Interviewer: The target is DNA-binding protein HU from Bacteroidota: MTKAEVVKSIADTTGVDRQEVLQVVEAFMDTVKNAMSQGDNVYLRGFGSFVVKERAEKTARNISKQTTIIVPARKVPTFKPSKAFTAMIK

The starting nanobody, numbered sequentially along its chain, is: QVQLQESGGGLVQAGGSLRLSCAASGRSVSDLVMGWYRQAPGKERELVATIFLTGLTVYADSVRGRFTIARDNAKNTVYLQMNSLNPEDTAVYYCNAEDLDDEGDRIIDYWGQGTQVTVSS

In silico complex, binder last:
């Protein structure tokens, strides 16, 4: 399902003009990205949370070269579904 | 802070009906994601029904067509109408509300104490 299909589905469901729906959908995505880049999480009841997780530094083996490498700590944007949302998935 | 109180459980014959109530306080049920879960002896707690903020409803396959979840905003109460009950429906039924915590920092679940439903054959 593409962004265009999402926008059409929302417009059909809400009766809101398709161009206005597109603008709101784009703004929602930008708002979430901007908040997360500043270290803020986004919490949406009945849906889930957009959170930044830190992945710890770890050691890994390069099998093709038989050497050990260090994978540095990094921040990863993540979506954590709410309990109610998770329960919908069979 | 949300407080939930279930009622309406009891003993019922197979094929019978019951209606569970969940009275909420501290928040309007129209602002909560409300649900019913159940736990039979020796089993994990499982979803029965959810009503989302938009009014979308979701049911477990085992209860679809027999159970109905509904909101009553005037009484600040969520109901579970249970029809065509069978012994496999025997469990403790829990009301659930999904909301933000007091600081608004995360999604949290609130639970009632549960009400026993027993379906005799």

Designer: All structures and binding effects here are computed predictions, not measurements.

Interviewer: Summarise what the binder mutations R27L and L53Y do to binding.

Designer: Reduced binding is predicted. CDR1 loses a positive charge, and a CDR2 leucine becomes a larger aromatic. Neither this mutant nor the starting design is placed reliably on HU, so the comparison is tentative. The starting design remains our reference.

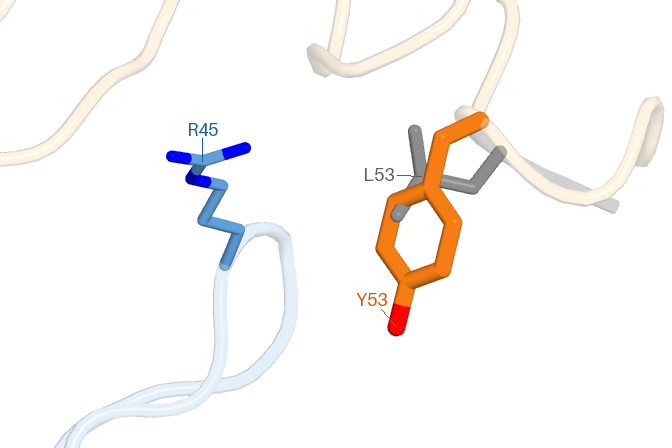
L53Y is shown with target Arg45, with the old side chain gray, the new one orange and the target residue blue. Throughout, dashed lines are the polar contacts of just the one model drawn; some don't hold up in repeat predictions, and the text doesn't count them.

Interviewer: How would D31G, D99V and R106M change the interaction?

Designer: They are expected to weaken it. They remove an acid from CDR1 and both an acid and a base from CDR3. Without a dependable pose, I cannot say which loss matters.

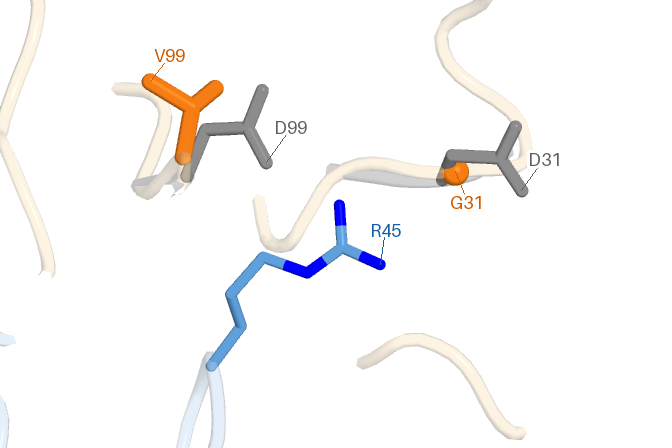
D31G and D99V are shown with target Arg45.

Interviewer: What do D31A, L53N and R106K do to affinity?

Designer: They lower the predicted affinity. CDR1 again loses its acid, CDR2 trades a hydrophobic side chain for an amide, and CDR3 keeps its charge. The binding geometry is too uncertain to supply a cause.

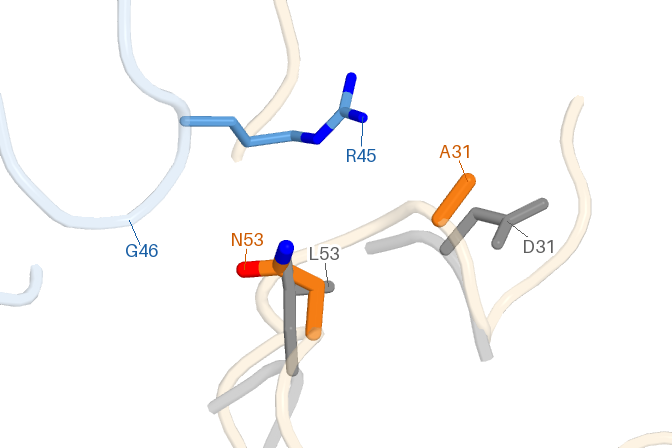
D31A and L53N are shown with target Arg45 and Gly46.

Interviewer: Tell me plainly whether V58W helps or harms binding.

Designer: It harms predicted binding. Tryptophan may be too bulky to replace this CDR2 valine, although there are no trustworthy contacts to support that inference.

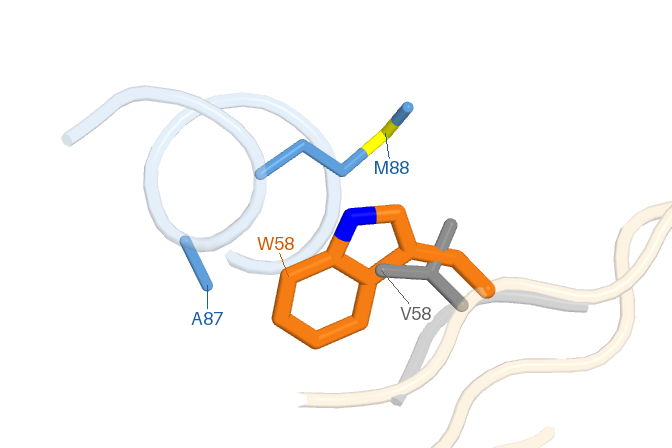
V58W is shown with target Ala87 and Met88.

Interviewer: Do R27Y, Y59N and L100P strengthen the binder's hold?

Designer: No, modelled binding gets weaker. CDR1 gains an aromatic ring, CDR2 loses one, and proline restricts the CDR3 backbone. Their effects cannot be separated, and the placement stays unresolved.

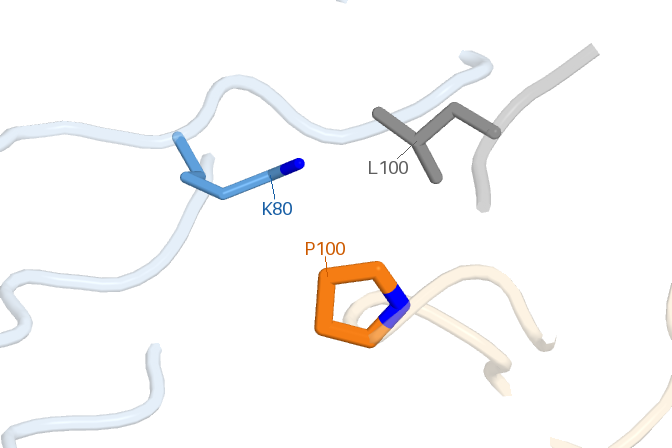
L100P is shown with target Lys80, with the old binder laid onto the new pose.

Interviewer: Is complex formation favoured or disfavoured by R27N, D99I and L100F?

Designer: Disfavoured, in the prediction. CDR1 loses its arginine and CDR3 becomes more hydrophobic, but the extra nonpolar surface yields no convincing arrangement on HU.

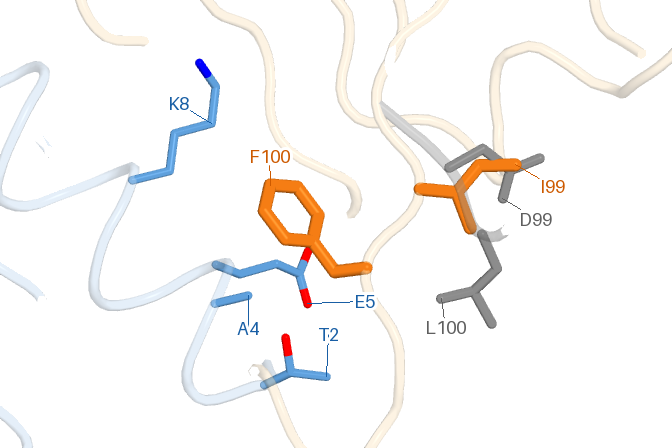
L100F and D99I are shown with target Thr2, Ala4, Glu5 and Lys8, with the old binder laid onto the new pose.

Interviewer: Summarise the binding consequence of I107V.

Designer: Reduced binding is expected. This CDR3 side chain loses just one carbon, so its size may matter, though the pose is too doubtful to show why.

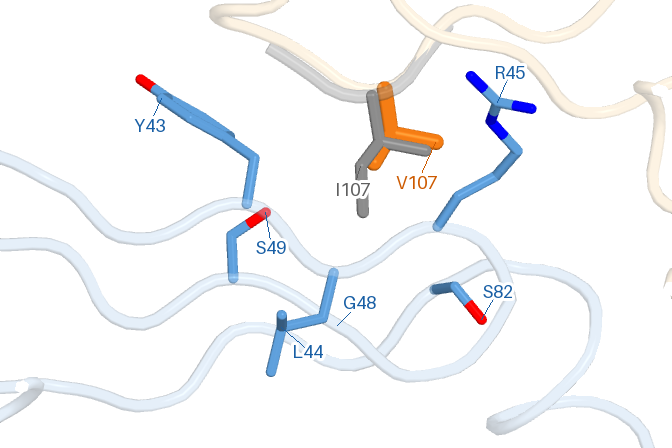
I107V is shown with target Tyr43, Leu44, Arg45, Gly48, Ser49 and Ser82.

Interviewer: How would L56E and I107T change the interaction?

Designer: They would weaken it, as modelled. Hydrophobic side chains give way to an acid in CDR2 and a small polar residue in CDR3, again with no reliable contacts to interpret. The starting design is still the reference.

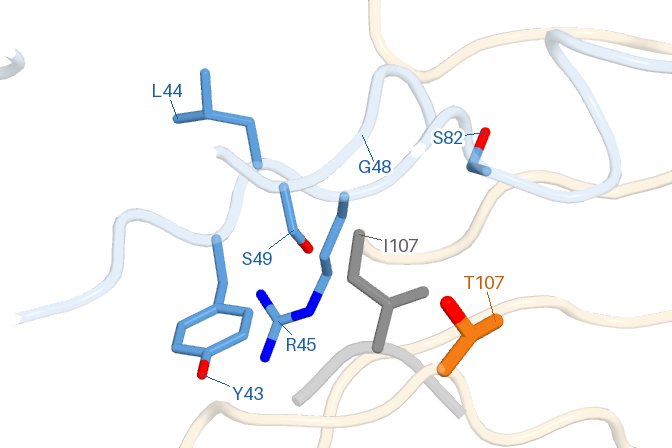
I107T is shown with target Tyr43, Leu44, Arg45, Gly48, Ser49 and Ser82.

Interviewer: What does D109N do to affinity?

Designer: It raises the predicted affinity. The binder now adopts a well-defined pose, with Asn109 of CDR3 resting against target Lys83. Asparagine keeps roughly the shape of aspartate without its charge. An acid might seem the natural partner for lysine, so this contact alone does not explain the gain; perhaps a neutral amide is easier to shield from water. This mutant becomes the reference.

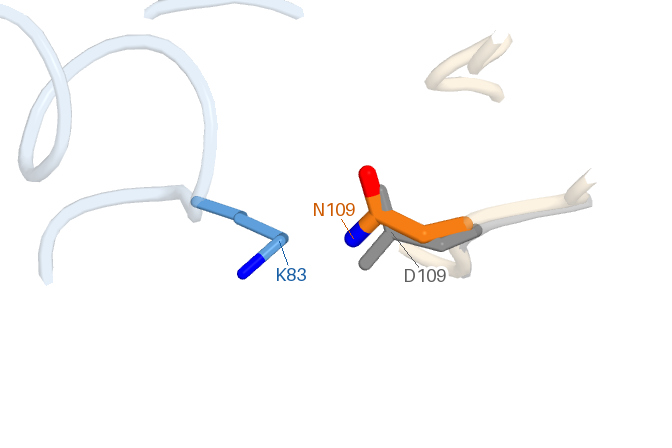
D109N is shown with target Lys83.

Interviewer: Tell me plainly whether V33Y helps or harms.

Designer: It harms predicted binding greatly. In the reference, Val33 of CDR1 sits against Arg45 and Gly46 in a target loop. With tyrosine, the defined pose is lost. Glycine allows a close approach, so there is probably room for valine but not for a large ring.

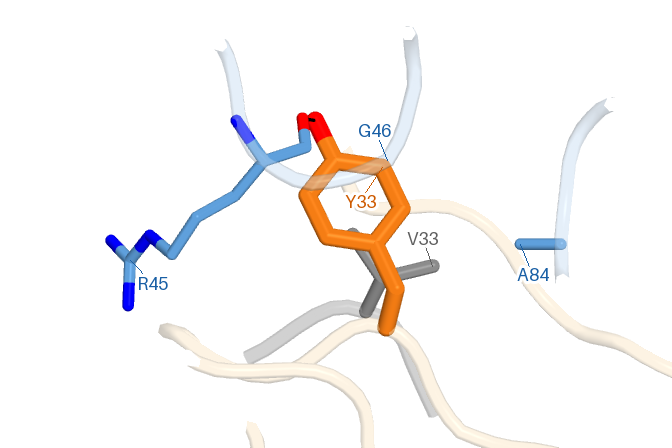
V33Y is shown with target Arg45, Gly46 and Ala84.

Interviewer: Do D31E, I107N and N109D strengthen the hold?

Designer: No, computed binding gets much weaker. In the reference, binder Asp31 has a backbone hydrogen bond with target Arg45, binder Ile107 lies against target Gly48 and Ser82, and binder Asn109 meets target Lys83. The mutant has no reliable placement. Undoing D109N probably contributes, and making position 107 polar may cost packing, but neither is separated from the longer acid at 31.

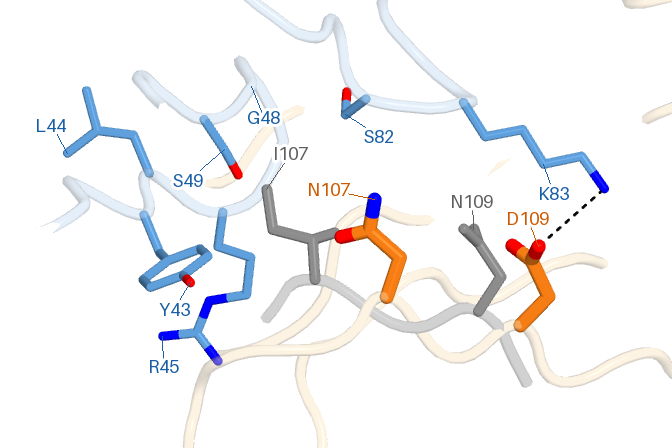
I107N and N109D are shown with target residues including Gly48, Ser82 and Lys83.

Interviewer: Is complex formation favoured or disfavoured by D31G and D99K?

Designer: Strongly disfavoured, by prediction. Asp99 in CDR3 forms a salt bridge with target Arg45, and lysine would turn that attraction into repulsion. Glycine at binder position 31 could keep the backbone hydrogen bond to the same arginine, but may loosen CDR1. Either could explain why the pose becomes uncertain.

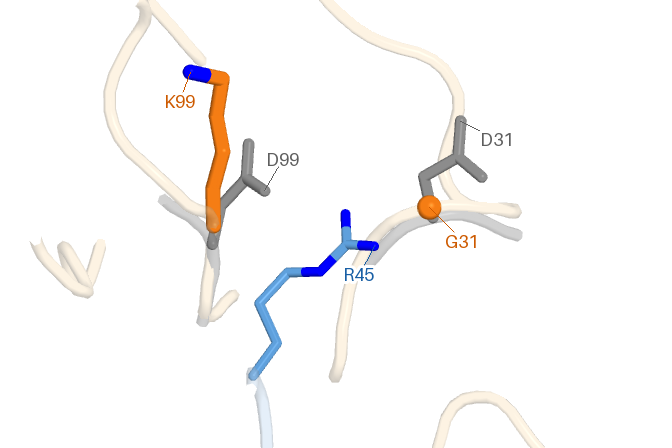
D31G and D99K are shown with target Arg45.

Interviewer: Summarise the consequence of F52N, D99W and N109Q.

Designer: Greatly reduced binding is predicted. Phe52 in CDR2 covers target Gly46, Ala84 and Met88, a largely nonpolar patch that should suit a ring better than a small amide. In CDR3, tryptophan cannot keep the salt bridge to target Arg45, and glutamine lengthens the side chain beside target Lys83. No dependable pose remains, and no single mutation can be blamed. The reference still carries only D109N.

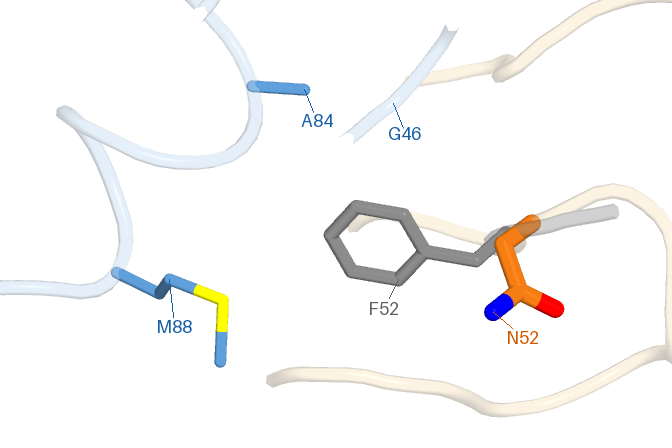
F52N is shown with target Gly46, Ala84 and Met88, with the mutant laid onto the earlier pose.

Interviewer: How would L100N and D105G change the interaction?

Designer: They are predicted to strengthen it greatly. In CDR3, Leu100 simply leans on target Arg45, whereas Asn100 keeps that contact and adds a hydrogen bond, as an amide oxygen can with arginine. Binder Asp105 has a backbone hydrogen bond with target Tyr43, while Gly105 only grazes that residue.

Elsewhere, binder Ile107 gains contact with target Arg45, and binder Asp61 forms a salt bridge with target Lys90. Glycine may let the loop settle differently, but the credit belongs to the pair. Both join D109N in the reference.

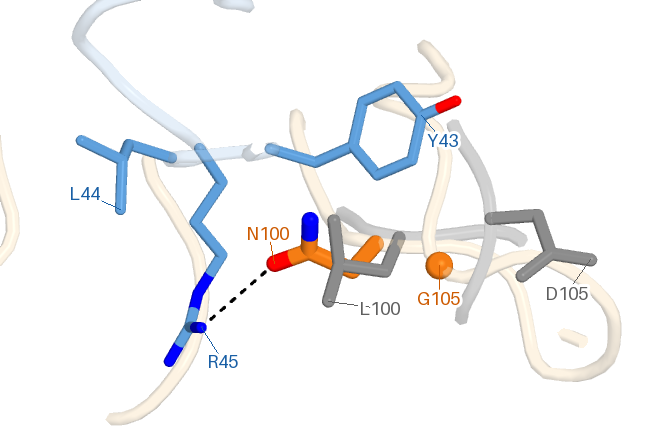
L100N and D105G are shown with target Tyr43, Leu44 and Arg45.

Interviewer: What do L56F, D102P and I108V do to affinity?

Designer: They raise the computed affinity. Leu56 in CDR2 has no consistent contact with HU, but Phe56 reaches target Met88, whose flexible, sulfur-containing side chain suits an aromatic partner. CDR3 positions 102 and 108 make no lasting target contact before or after, although binder Asn100 gains a hydrogen bond to the backbone of target Tyr43. The benefit could come from the ring, a reshaped CDR3, or both. All three mutations enter the reference.

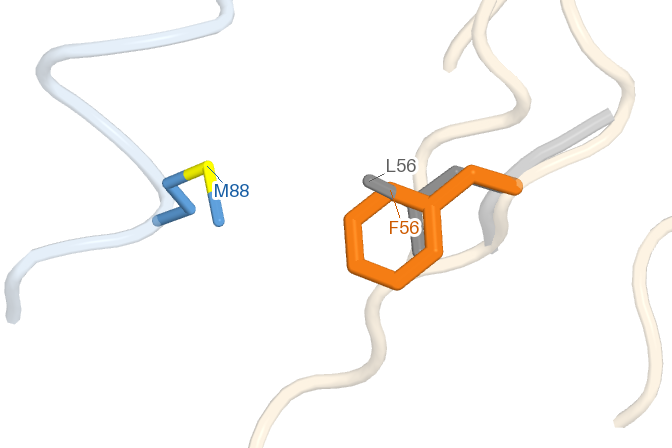
L56F is shown with target Met88.

Interviewer: Tell me plainly whether F52G and G105I help or harm.

Designer: They harm modelled binding severely. F52G removes the ring lying over target Gly46, Ala84 and Met88. G105I puts a branched side chain where CDR3 just brushes target Tyr43, and restricts the backbone. The placement becomes unreliable, plausibly through lost packing, loop strain, or both.

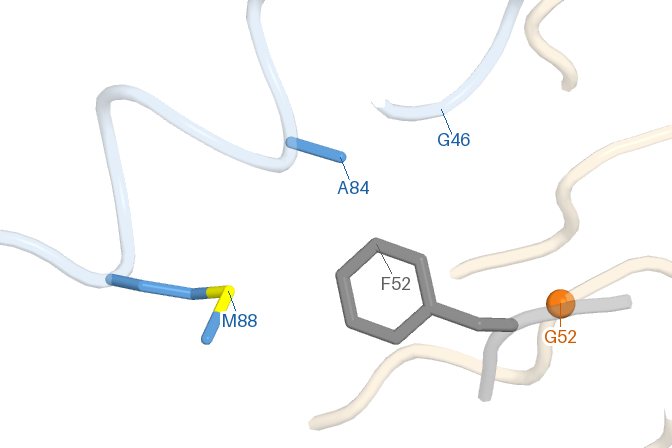
F52G is shown with target Gly46, Ala84 and Met88.

Interviewer: Do T50S, E98S and G105E strengthen the hold?

Designer: No, binding is expected to get far weaker. Glu98 in CDR3 hydrogen bonds to target Ser82 and to the backbone of target Gly46, Lys83 and Ala84. Serine is probably too short to span that network. Binder Thr50, in CDR2, and Gly105 make only glancing contact with target Ala84 and Tyr43, respectively. That makes E98S the main suspect, though it is not isolated and the mutant has no clear pose.

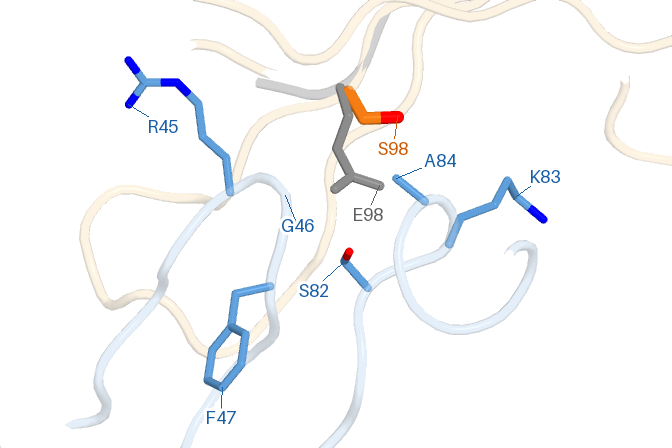
E98S is shown with target residues including Gly46, Ser82, Lys83 and Ala84, with the mutant laid onto the earlier pose.

Interviewer: Is complex formation favoured or disfavoured by L53Y, E98L and N109T?

Designer: Heavily disfavoured, as computed. A leucine side chain cannot make any of binder Glu98's hydrogen bonds. Tyrosine adds bulk where binder Leu53 meets target Arg45, and threonine changes the shape beside target Lys83. The pose is again uncertain, and all three may contribute. The reference stays unchanged.

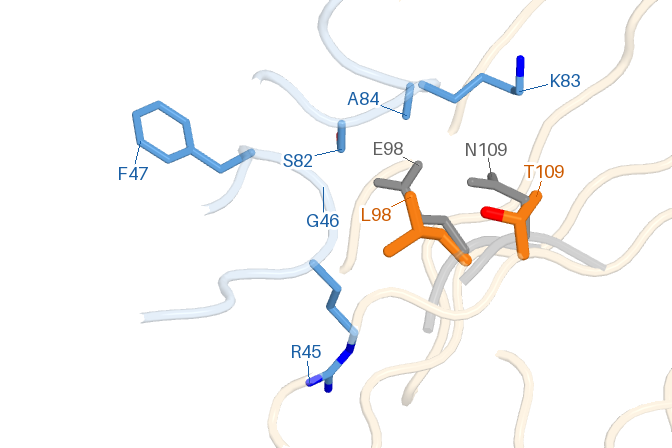
E98L and N109T are shown with target residues including Gly46, Ser82, Lys83 and Ala84, with the mutant laid onto the earlier pose.

Interviewer: Which design is best overall?

Designer: The one carrying L56F, L100N, D102P, D105G, I108V and D109N. It has a confidently modelled interface and is predicted to bind far better than the start.

Its sequence is: QVQLQESGGGLVQAGGSLRLSCAASGRSVSDLVMGWYRQAPGKERELVATIFLTGFTVYADSVRGRFTIARDNAKNTVYLQMNSLNPEDTAVYYCNAEDNDPEGGRIVNYWGQGTQVTVSS

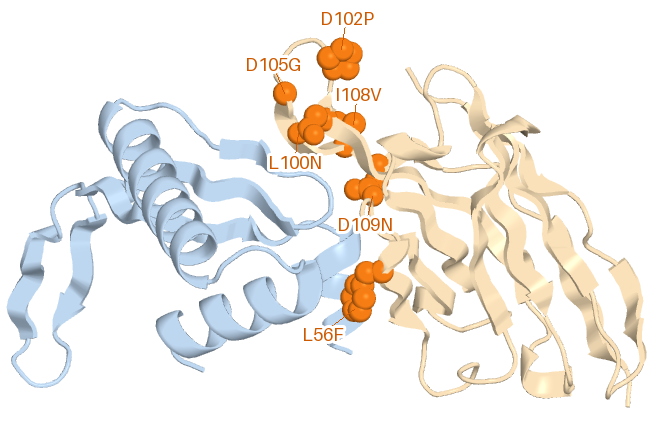
The final complex is shown with the target pale blue, the binder pale orange and the side chains that differ from the start as orange spheres.

Interviewer: What does this target want from a binder?

Designer: Around target Arg45, the predictions favour polar partners: an acid at binder position 99, an amide at 100 and a backbone hydrogen bond from 31. Binder Arg27 leaves a like charge nearby, but its replacements all come with other mutations, so its own effect is unknown. Glutamate at binder position 98 links target Gly46 to the stretch from Ser82 to Ala84.

They also favour hydrophobic cover on the target helix, with binder Phe52, Phe56 and Val58 around target Met88, and framework Tyr37 and Leu47 against target Ala87. Elsewhere on the binder, they favour a compact valine at 33, isoleucine at 107, and neutral asparagine at 109, which joins framework Trp111 against target Lys83.

The clearest things to avoid, from single mutants, are large aromatics at binder positions 33 and 58, a shorter side chain at 107, and aspartate at 109. Combined mutants also argue, less directly, against losing the ring at 52 or the acids at 98 and 99.